# Tuning a minibinder against a DinB family protein

The starting design is an 80-residue helical minibinder that rests its first helix, and the loop after it, against a DinB family protein from a Thorarchaeota archaeon. All structures and binding outcomes here are computer predictions, not measurements.

Target: MVTIASVLLDGFTHEAKQVRVVIEATQGVDPKFQAKQGMRTLVQLSNHLAQSPQMDLAVLLGEIAKPEQAQAMEKKLNRDSLPDILKVFDQGVDSVSKYVKKLTDKEILDPKVKPFYEQGPPKRWVDYLQELTTHMAMHKMQLWMYLKLAGKQVDMMTYYGVKH

Starting binder: SNQEAEDLKDIILAAYNVLAMEAQVYSEEKLKKMREIRKIIENGDYSTKEGIEKIRREVLKIAEKYLPPDIVFEFELMFV

Here is the predicted structure of the unmutated complex.
């Protein structure tokens, strides 16, 4: 049976597979590379992207209700190695998937969700899950560009999750 | 047209909303600047090229001065 949650989860997991390939492609690249002074380093960007599913979910659930709590979780989830960064990513993807699978069509359309940064009225889970997937895709593009600028041989196949 | 202006505003707000999600880790001071940016985006005139350019200038002025470079690039792309 096709549910709204199942459709959104298909889109989210499709994007997550592509993101994972781009994170993997950081292997062997200078972890301190910056596209410009003052921007995140490669390892900081990789960590930020890997953490985003789990962080975004926690904020949407109200488990993180202010920026200091978000900063604390970010620090807790930072990792030094690619295998550990990927583990954080996989755990976050799993957490989002498990939560979304349980949402009925009524729940996903009910405008009850208001993260602490939201200034407008409460929105629906369907709205925020779409934004979560887009947020992941935004950082995928940034990381892919970092890899190209750092001299890594990546192309649009890498961007869309095709390994060589 | 009025529909075209409304559509453009909706597109810009949608892009802003993703960047607001990104900014959740920022200090309260920076979150205040994000809120100022939201007001400019929400209250701007999308019916003319001059109005759109004014929105762009005002948003980038705040972003360049107060926000991390990572998000400044995203705001720059929003108005390309």
């Amino acid at each position: 049976m096709v549910t709204i949650a199942s459709v959104l989860l298909d889109g989210f997991t499709h994007e997550a597979k592509q993101v994972r390939v781009v994170i993997e492609a950081t292997q062997g690249v200078d972890p301190k590379f910056q596209a410009k002074q003052g921007m995140r380093t490669l390892v900081q960007l990789s960590n930020h992207l890997a953490q985003s599913p789990q962080m975004d979910l926690a904020v949407l659930l109200g488990e993180i209700a202010k920026p200091e709590q978000a900063q604390a979780m970010e620090k807790k989830l930072n990792r030094d190695s690619l295998p550990d960064i990927l583990k954080v990513f996989d755990q976050g993807v799993d957490s989002v998937s498990k939560y979304v699978k349980k949402l009925t069509d009524k729940e996903i359309l009910d405008p009850k969700v208001k993260p602490f940064y939201e200034q407008g009225p409460p929105k629906r889970w369907v709205d925020y899950l779409q934004e979560l997937t887009t947020h992941m895709a935004m950082h995928k593009m940034q990381l892919w560009m970092y890899l190209k600028l750092a001299g890594k041989q990546v192309d649009m196949m890498t961007y869309y999750g095709v390994k060589h | 047209s009025n529909q075209e202006a409304e559509d453009l505003k909706d597109i810009i707000l949608a892009a802003y909303n993703v960047l607001a999600m990104e900014a959740q880790v920022y200090s309260e001071e920076k979150l205040k600047k994000m809120r100022e940016i939201r007001k400019i985006i929400e209250n701007g005139d999308y019916s003319t090229k001059e109005g759109i350019e004014k929105i762009r200038r005002e948003v980038l002025k705040i972003a360049e001065k107060y926000l991390p470079p990572d998000i400044v690039f995203e705001f720059e792309l929003m108005f390309v």

Binder residues Val18 to Glu22 lie along a target surface that includes His48, His135, Met138 and His139. The binder's loop reaches target Val59 and Ala70, while its second and fourth helices add contacts at the edges. Each step mutates the current lead, the best design so far.

## Step 1: serine 27 to glycine, proline 69 to threonine

Binder Ser27, in the loop, grazes target Gln71, and Pro69, in helix 4, rests on target Gly38. What happens when both change?

Result: The pair is predicted to destabilize the complex, and no reliable pose emerges. Both mutations add backbone freedom, which may be the cost.

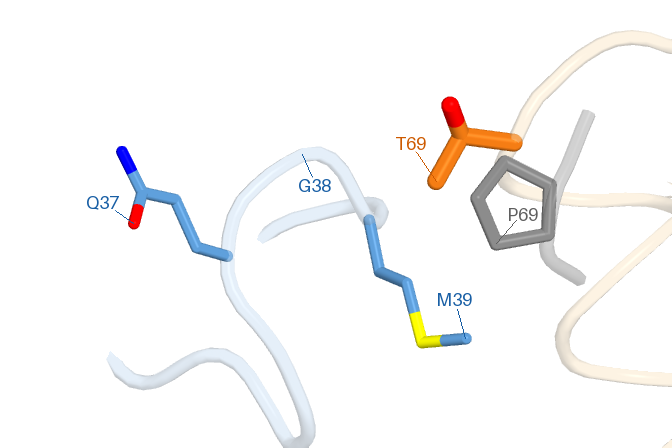
Proline 69 to threonine near target Gln37, Gly38 and Met39, with the old side chain gray, the new one orange and target residues blue. Here and below, any dashes link polar atoms that lie close in one sampled model; the text follows the consensus of the predictions, so the two can differ.

## Step 2: glutamate 22 to arginine, glutamate 74 to isoleucine

Binder Glu22 forms a salt bridge with target Arg40 and hydrogen-bonds to His48, His135 and His139. Binder Glu74, in helix 4, touches target Met138 and hydrogen-bonds to Gln142. Can both acids be replaced?

Result: A far weaker binder is expected, with its placement uncertain. A long, positive side chain plausibly clashes with the histidines and repels Arg40, though Ile74 may contribute.

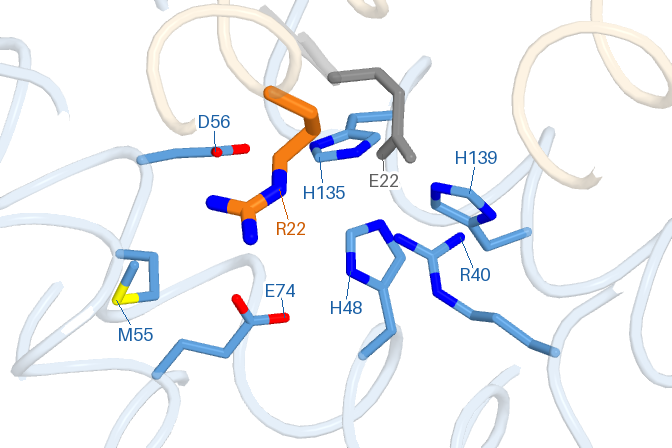
Glutamate 22 to arginine near target Arg40, His48, His135 and His139.

## Step 3: valine 25 to serine, glutamate 74 to tyrosine

Binder Val25 sits against target Ala70, its backbone hydrogen-bonded to Gln71, while binder Glu74 meets Met138 and Gln142. How do a hydroxyl and an aromatic ring fare here?

Result: These mutations are predicted to stabilize the complex and become the current lead. Both positions keep their contacts, Ser25 adds a hydrogen bond to the target's Glu74, and binder Asp70 gains one to Gln142. The extra polar links may explain the gain, but neither mutation is tested alone.

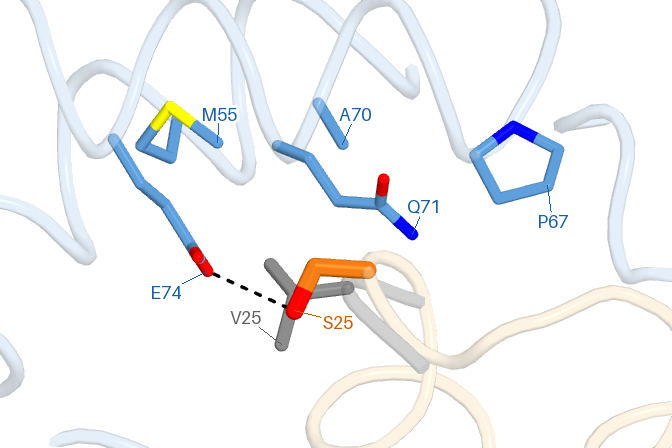
Valine 25 to serine near target Ala70, Gln71 and Glu74.

## Step 4: methionine 21 to glutamate, glutamate 22 to valine

Binder Met21 nestles among target Asp56, Glu131, Leu132 and His135, and Glu22 bonds to the three histidines. What if the acid moves one position earlier?

Result: The complex is predicted to be greatly destabilized, with no dependable pose. Valine's side chain cannot hydrogen-bond, and Glu21 would probably face two target acids.

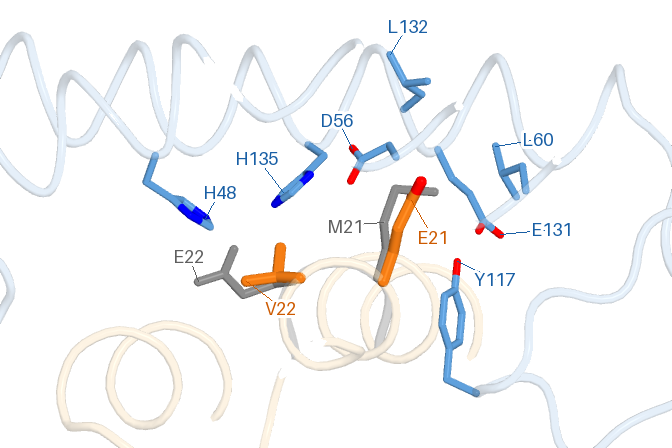
Methionine 21 to glutamate and glutamate 22 to valine, overlaid on the earlier pose, near target His48, Asp56, Glu131 and His135.

## Step 5: asparagine 17 to aspartate, glutamate 22 to isoleucine

Binder Asn17, in helix 1, only brushes target Lys123 and Glu131, while Glu22 engages Arg40 and the histidines. What does this pair of mutations do?

Result: This variant is expected to be a much weaker binder, and its pose is unresolved. Isoleucine likely leaves the histidines without a polar partner. The effect of Asp17 cannot be separated out.

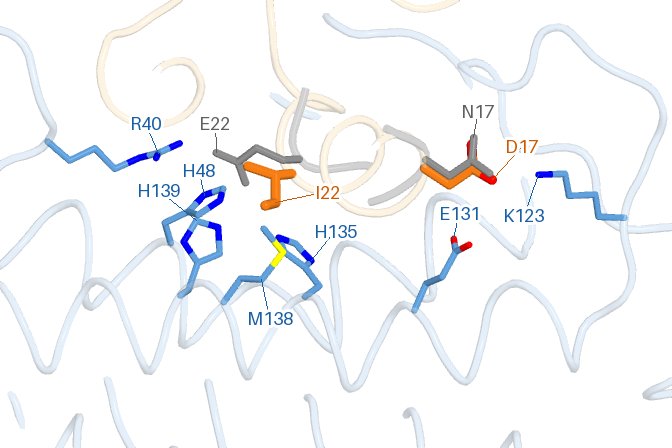
Asparagine 17 to aspartate and glutamate 22 to isoleucine near target His48, Lys123, Glu131, His135 and His139.

## Step 6: glutamine 24 to tryptophan, arginine 35 to asparagine

Binder Gln24, in the loop, hydrogen-bonds to target Asp56 and touches Val59, Phe116 and Tyr117. Arg35, in helix 2, leans on target Gln119. How do a larger residue at 24 and a smaller one at 35 fare?

Result: Marked destabilization is predicted, without a trustworthy pose. The rigid indole may be too bulky, although shortening residue 35 could also matter.

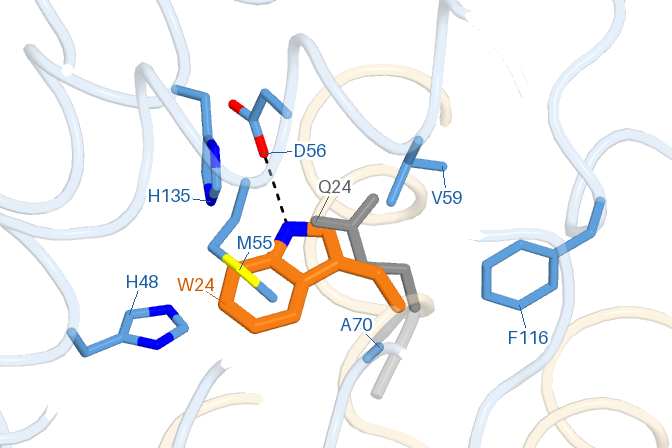
Glutamine 24 to tryptophan near target Asp56, Val59 and Phe116.

## Step 7: glutamate 22 to glutamine

Binder Glu22 pairs with target Arg40 and the histidines. Can a neutral amide of the same size stand in?

Result: This mutation alone is predicted to destabilize the complex severely, leaving no credible pose. Shape hardly changes, so the site seems to favor a charged group whose two oxygens both accept hydrogen bonds.

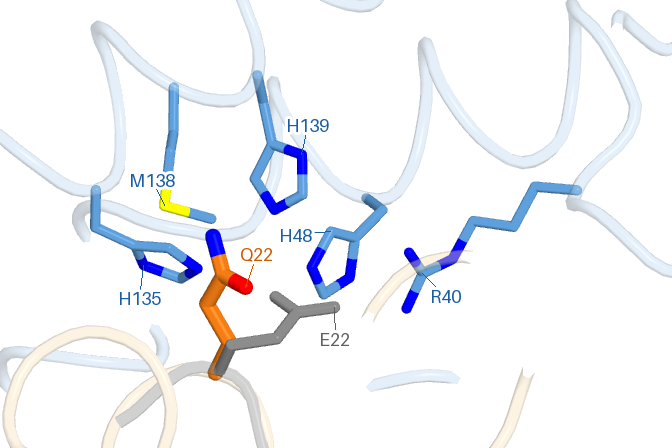
Glutamate 22 to glutamine, overlaid on the earlier pose, near target Arg40, His48, His135 and His139.

## Step 8: glutamate 22 to methionine, serine 25 to histidine

Binder Glu22 bonds to the histidines, and Ser25 contacts target Ala70, Gln71 and Glu74. What do a thioether and an imidazole bring?

Result: Far weaker binding is expected, and the binder cannot be placed with confidence. Methionine is a poor hydrogen-bond partner, and histidine may crowd the space serine occupies.

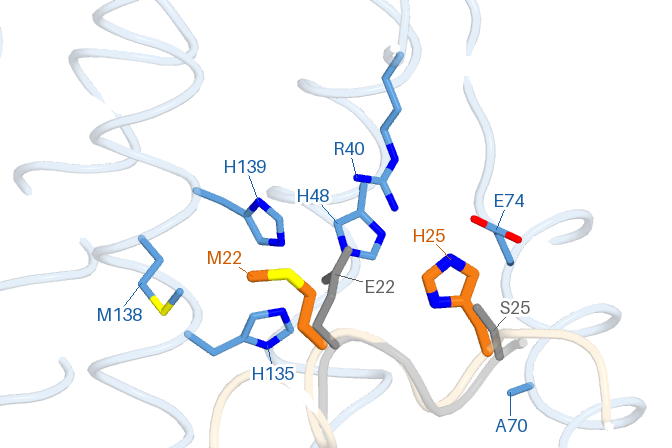
Glutamate 22 to methionine and serine 25 to histidine near target His48, Ala70, Glu74, His135 and His139.

## Step 9: methionine 21 to alanine, glutamine 24 to tyrosine

Binder Met21 reaches target Leu132, and Gln24 lies by Val59; both meet Asp56. Can bulk shift from one to the other?

Result: The mutations are predicted to destabilize the complex greatly, and no convincing pose appears. Alanine probably leaves a cavity, while tyrosine, like tryptophan, may fit poorly.

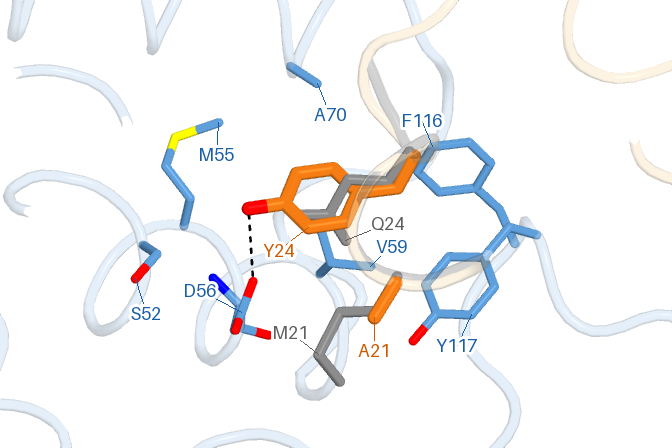
Methionine 21 to alanine and glutamine 24 to tyrosine near target Asp56, Val59, Phe116 and Tyr117.

## Step 10: glutamate 22 to aspartate

Binder Glu22 spans target Arg40 and the three histidines. What if the acid is one carbon shorter?

Result: The variant is expected to be a stronger binder and becomes the current lead. Asp22 keeps all three histidine hydrogen bonds and fits against His135 and Met138, but gives up the Arg40 salt bridge. A compact fit to the histidines appears to matter more than that bridge.

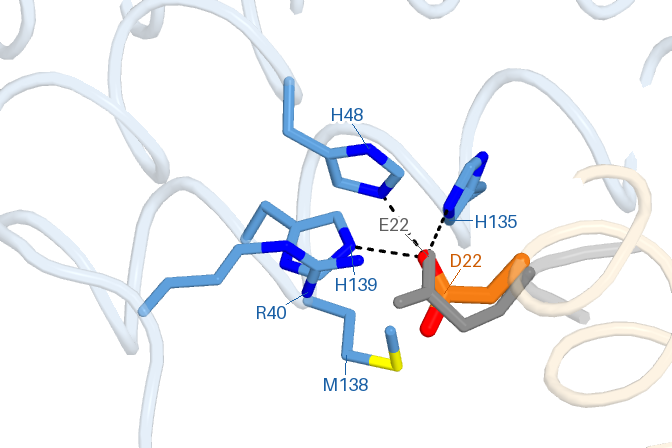
Glutamate 22 to aspartate near target Arg40, His48, His135, Met138 and His139.

## Step 11: aspartate 22 to serine, glutamine 24 to alanine

Binder Asp22 bonds to the histidines, and Gln24 bonds to target Asp56 beside Val59 and Tyr117. How do smaller side chains fare?

Result: A weaker binder is expected. Ser22 retains the histidine bonds but loses Met138, and Ala24 touches only Phe116 and Tyr117. Lost charge and lost packing are both plausible causes.

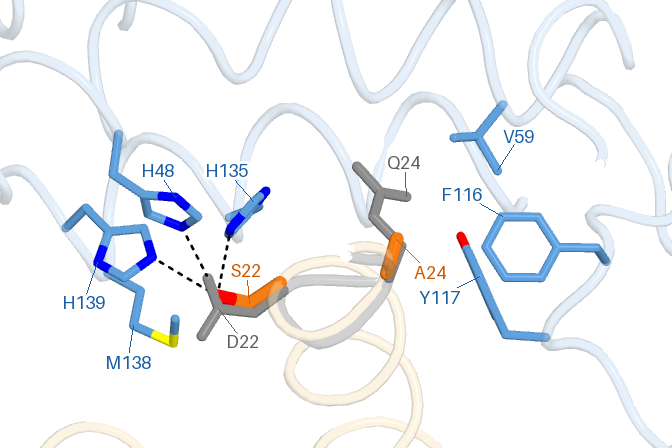
Aspartate 22 to serine and glutamine 24 to alanine near target His48, Phe116, Tyr117, His135 and His139.

## Step 12: valine 72 to threonine

Binder Val72, in helix 4, has no lasting contact with the target. Does a hydroxyl here matter?

Result: Predicted stability is essentially unchanged, so the current lead stays. Thr72 also stays clear of the target. Binder Glu28 moves away from target Pro67 and the like-charged Glu68, with no evident net effect.

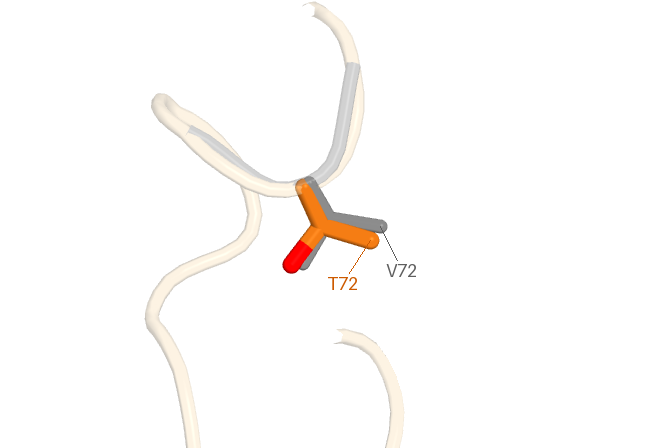
Valine 72 to threonine, with no target residue near enough to show.

## Step 13: aspartate 22 to asparagine, arginine 35 to asparagine

Binder Asp22 holds the three histidines, and Arg35 rests on target Gln119. Can amides serve at both positions?

Result: The pair is predicted to destabilize the complex sharply. Asn35 still touches Gln119, but Asn22 loses His135 and Met138, keeping bonds to His48 and His139. This echoes glutamine at 22 and suggests an amide substitutes poorly for the acid, though Asn35 may share the blame.

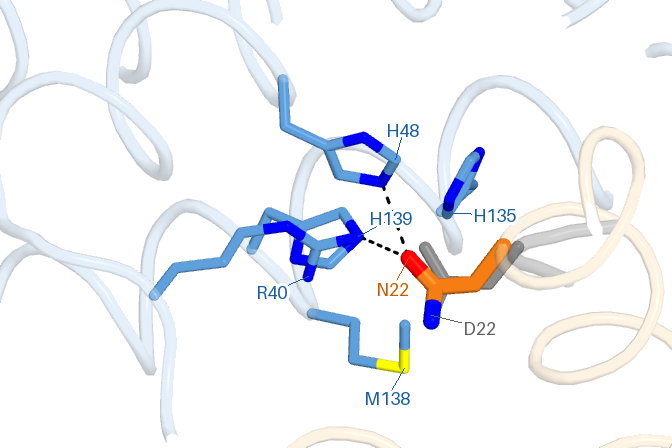
Aspartate 22 to asparagine near target His48, His135, Met138 and His139.

## Step 14: asparagine 17 to serine, glutamine 24 to methionine

Binder Asn17 skims target Lys123 and Glu131, while Gln24 bonds to Asp56 and touches Val59 and Tyr117. What follows from a short hydroxyl and a flexible nonpolar chain?

Result: Together they are predicted to stabilize the complex and become the current lead. Ser17 hydrogen-bonds to Lys123 and Glu131. Met24 trades the Asp56 bond for packing against target Met55, Val59, Ala70 and Phe116, and binder Met21 shifts toward Leu60 and Tyr128. Either the new bonds or the hydrophobic fit could drive the gain.

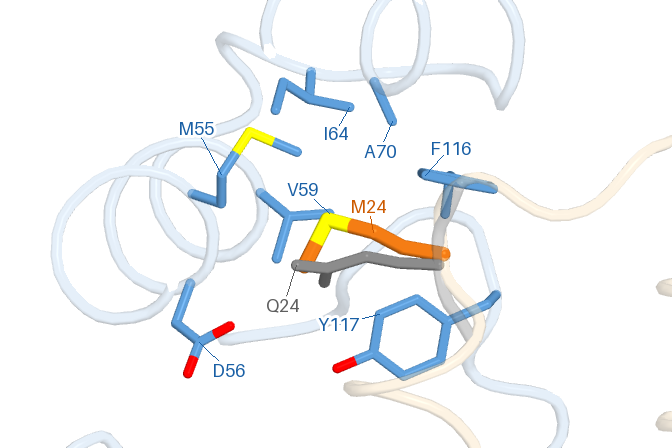
Glutamine 24 to methionine near target Met55, Val59, Ala70 and Phe116.

## Step 15: methionine 21 to phenylalanine, methionine 24 to glutamine

Binder Met21 contacts target Asp56, Leu60, Tyr128 and Leu132, and Met24 covers the patch around Val59. What happens with a ring at 21 and glutamine back at 24?

Result: This variant is expected to be a weaker binder, so it is not kept. Gln24 regains Asp56 but loses Met55, Ala70 and Phe116. Phe21 touches His135, while binder Asp22 loses that histidine and gains a salt bridge to Arg40. The ring may disturb the histidine site, or the lost packing at 24 may be responsible.

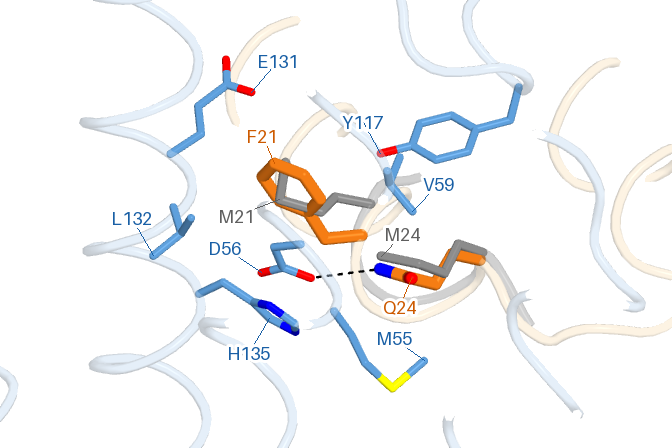
Methionine 21 to phenylalanine and methionine 24 to glutamine near target Asp56, Val59, Leu132 and His135.

## The final design

The best design comes from step 14 and carries five mutations: Ser17, Asp22, Met24, Ser25 and Tyr74. It is expected to be a far stronger binder than the start, and its interface is predicted with confidence.

Final binder: SNQEAEDLKDIILAAYSVLAMDAMSYSEEKLKKMREIRKIIENGDYSTKEGIEKIRREVLKIAEKYLPPDIVFYFELMFV

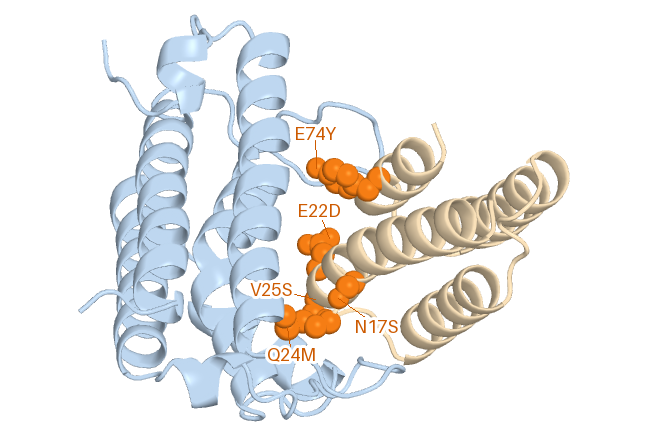
The final complex, with the target pale blue, the binder pale orange and the mutated side chains as orange spheres.

## What this target wants

The predictions most clearly favor an acid at binder position 22, with aspartate ahead of glutamate, facing target His48, His135 and His139. Every variant with a neutral or positive residue there loses ground.

The other preferences rest on paired mutations and are less certain. The predictions favor flexible methionines at 21 and 24, packed against target Leu60 and Leu132 and against the Val59 patch, respectively. They also favor small hydrogen-bonding serines at 17 and 25, and accommodate tyrosine at 74 beside target Met138.

They weigh against large rings or alanine at 21 and 24, an acid at 21 and, more tentatively, replacing Arg35, Ser27 or Pro69. Above all, the modelled interface favors a short acid among the histidines, flanked by pliable hydrophobic side chains.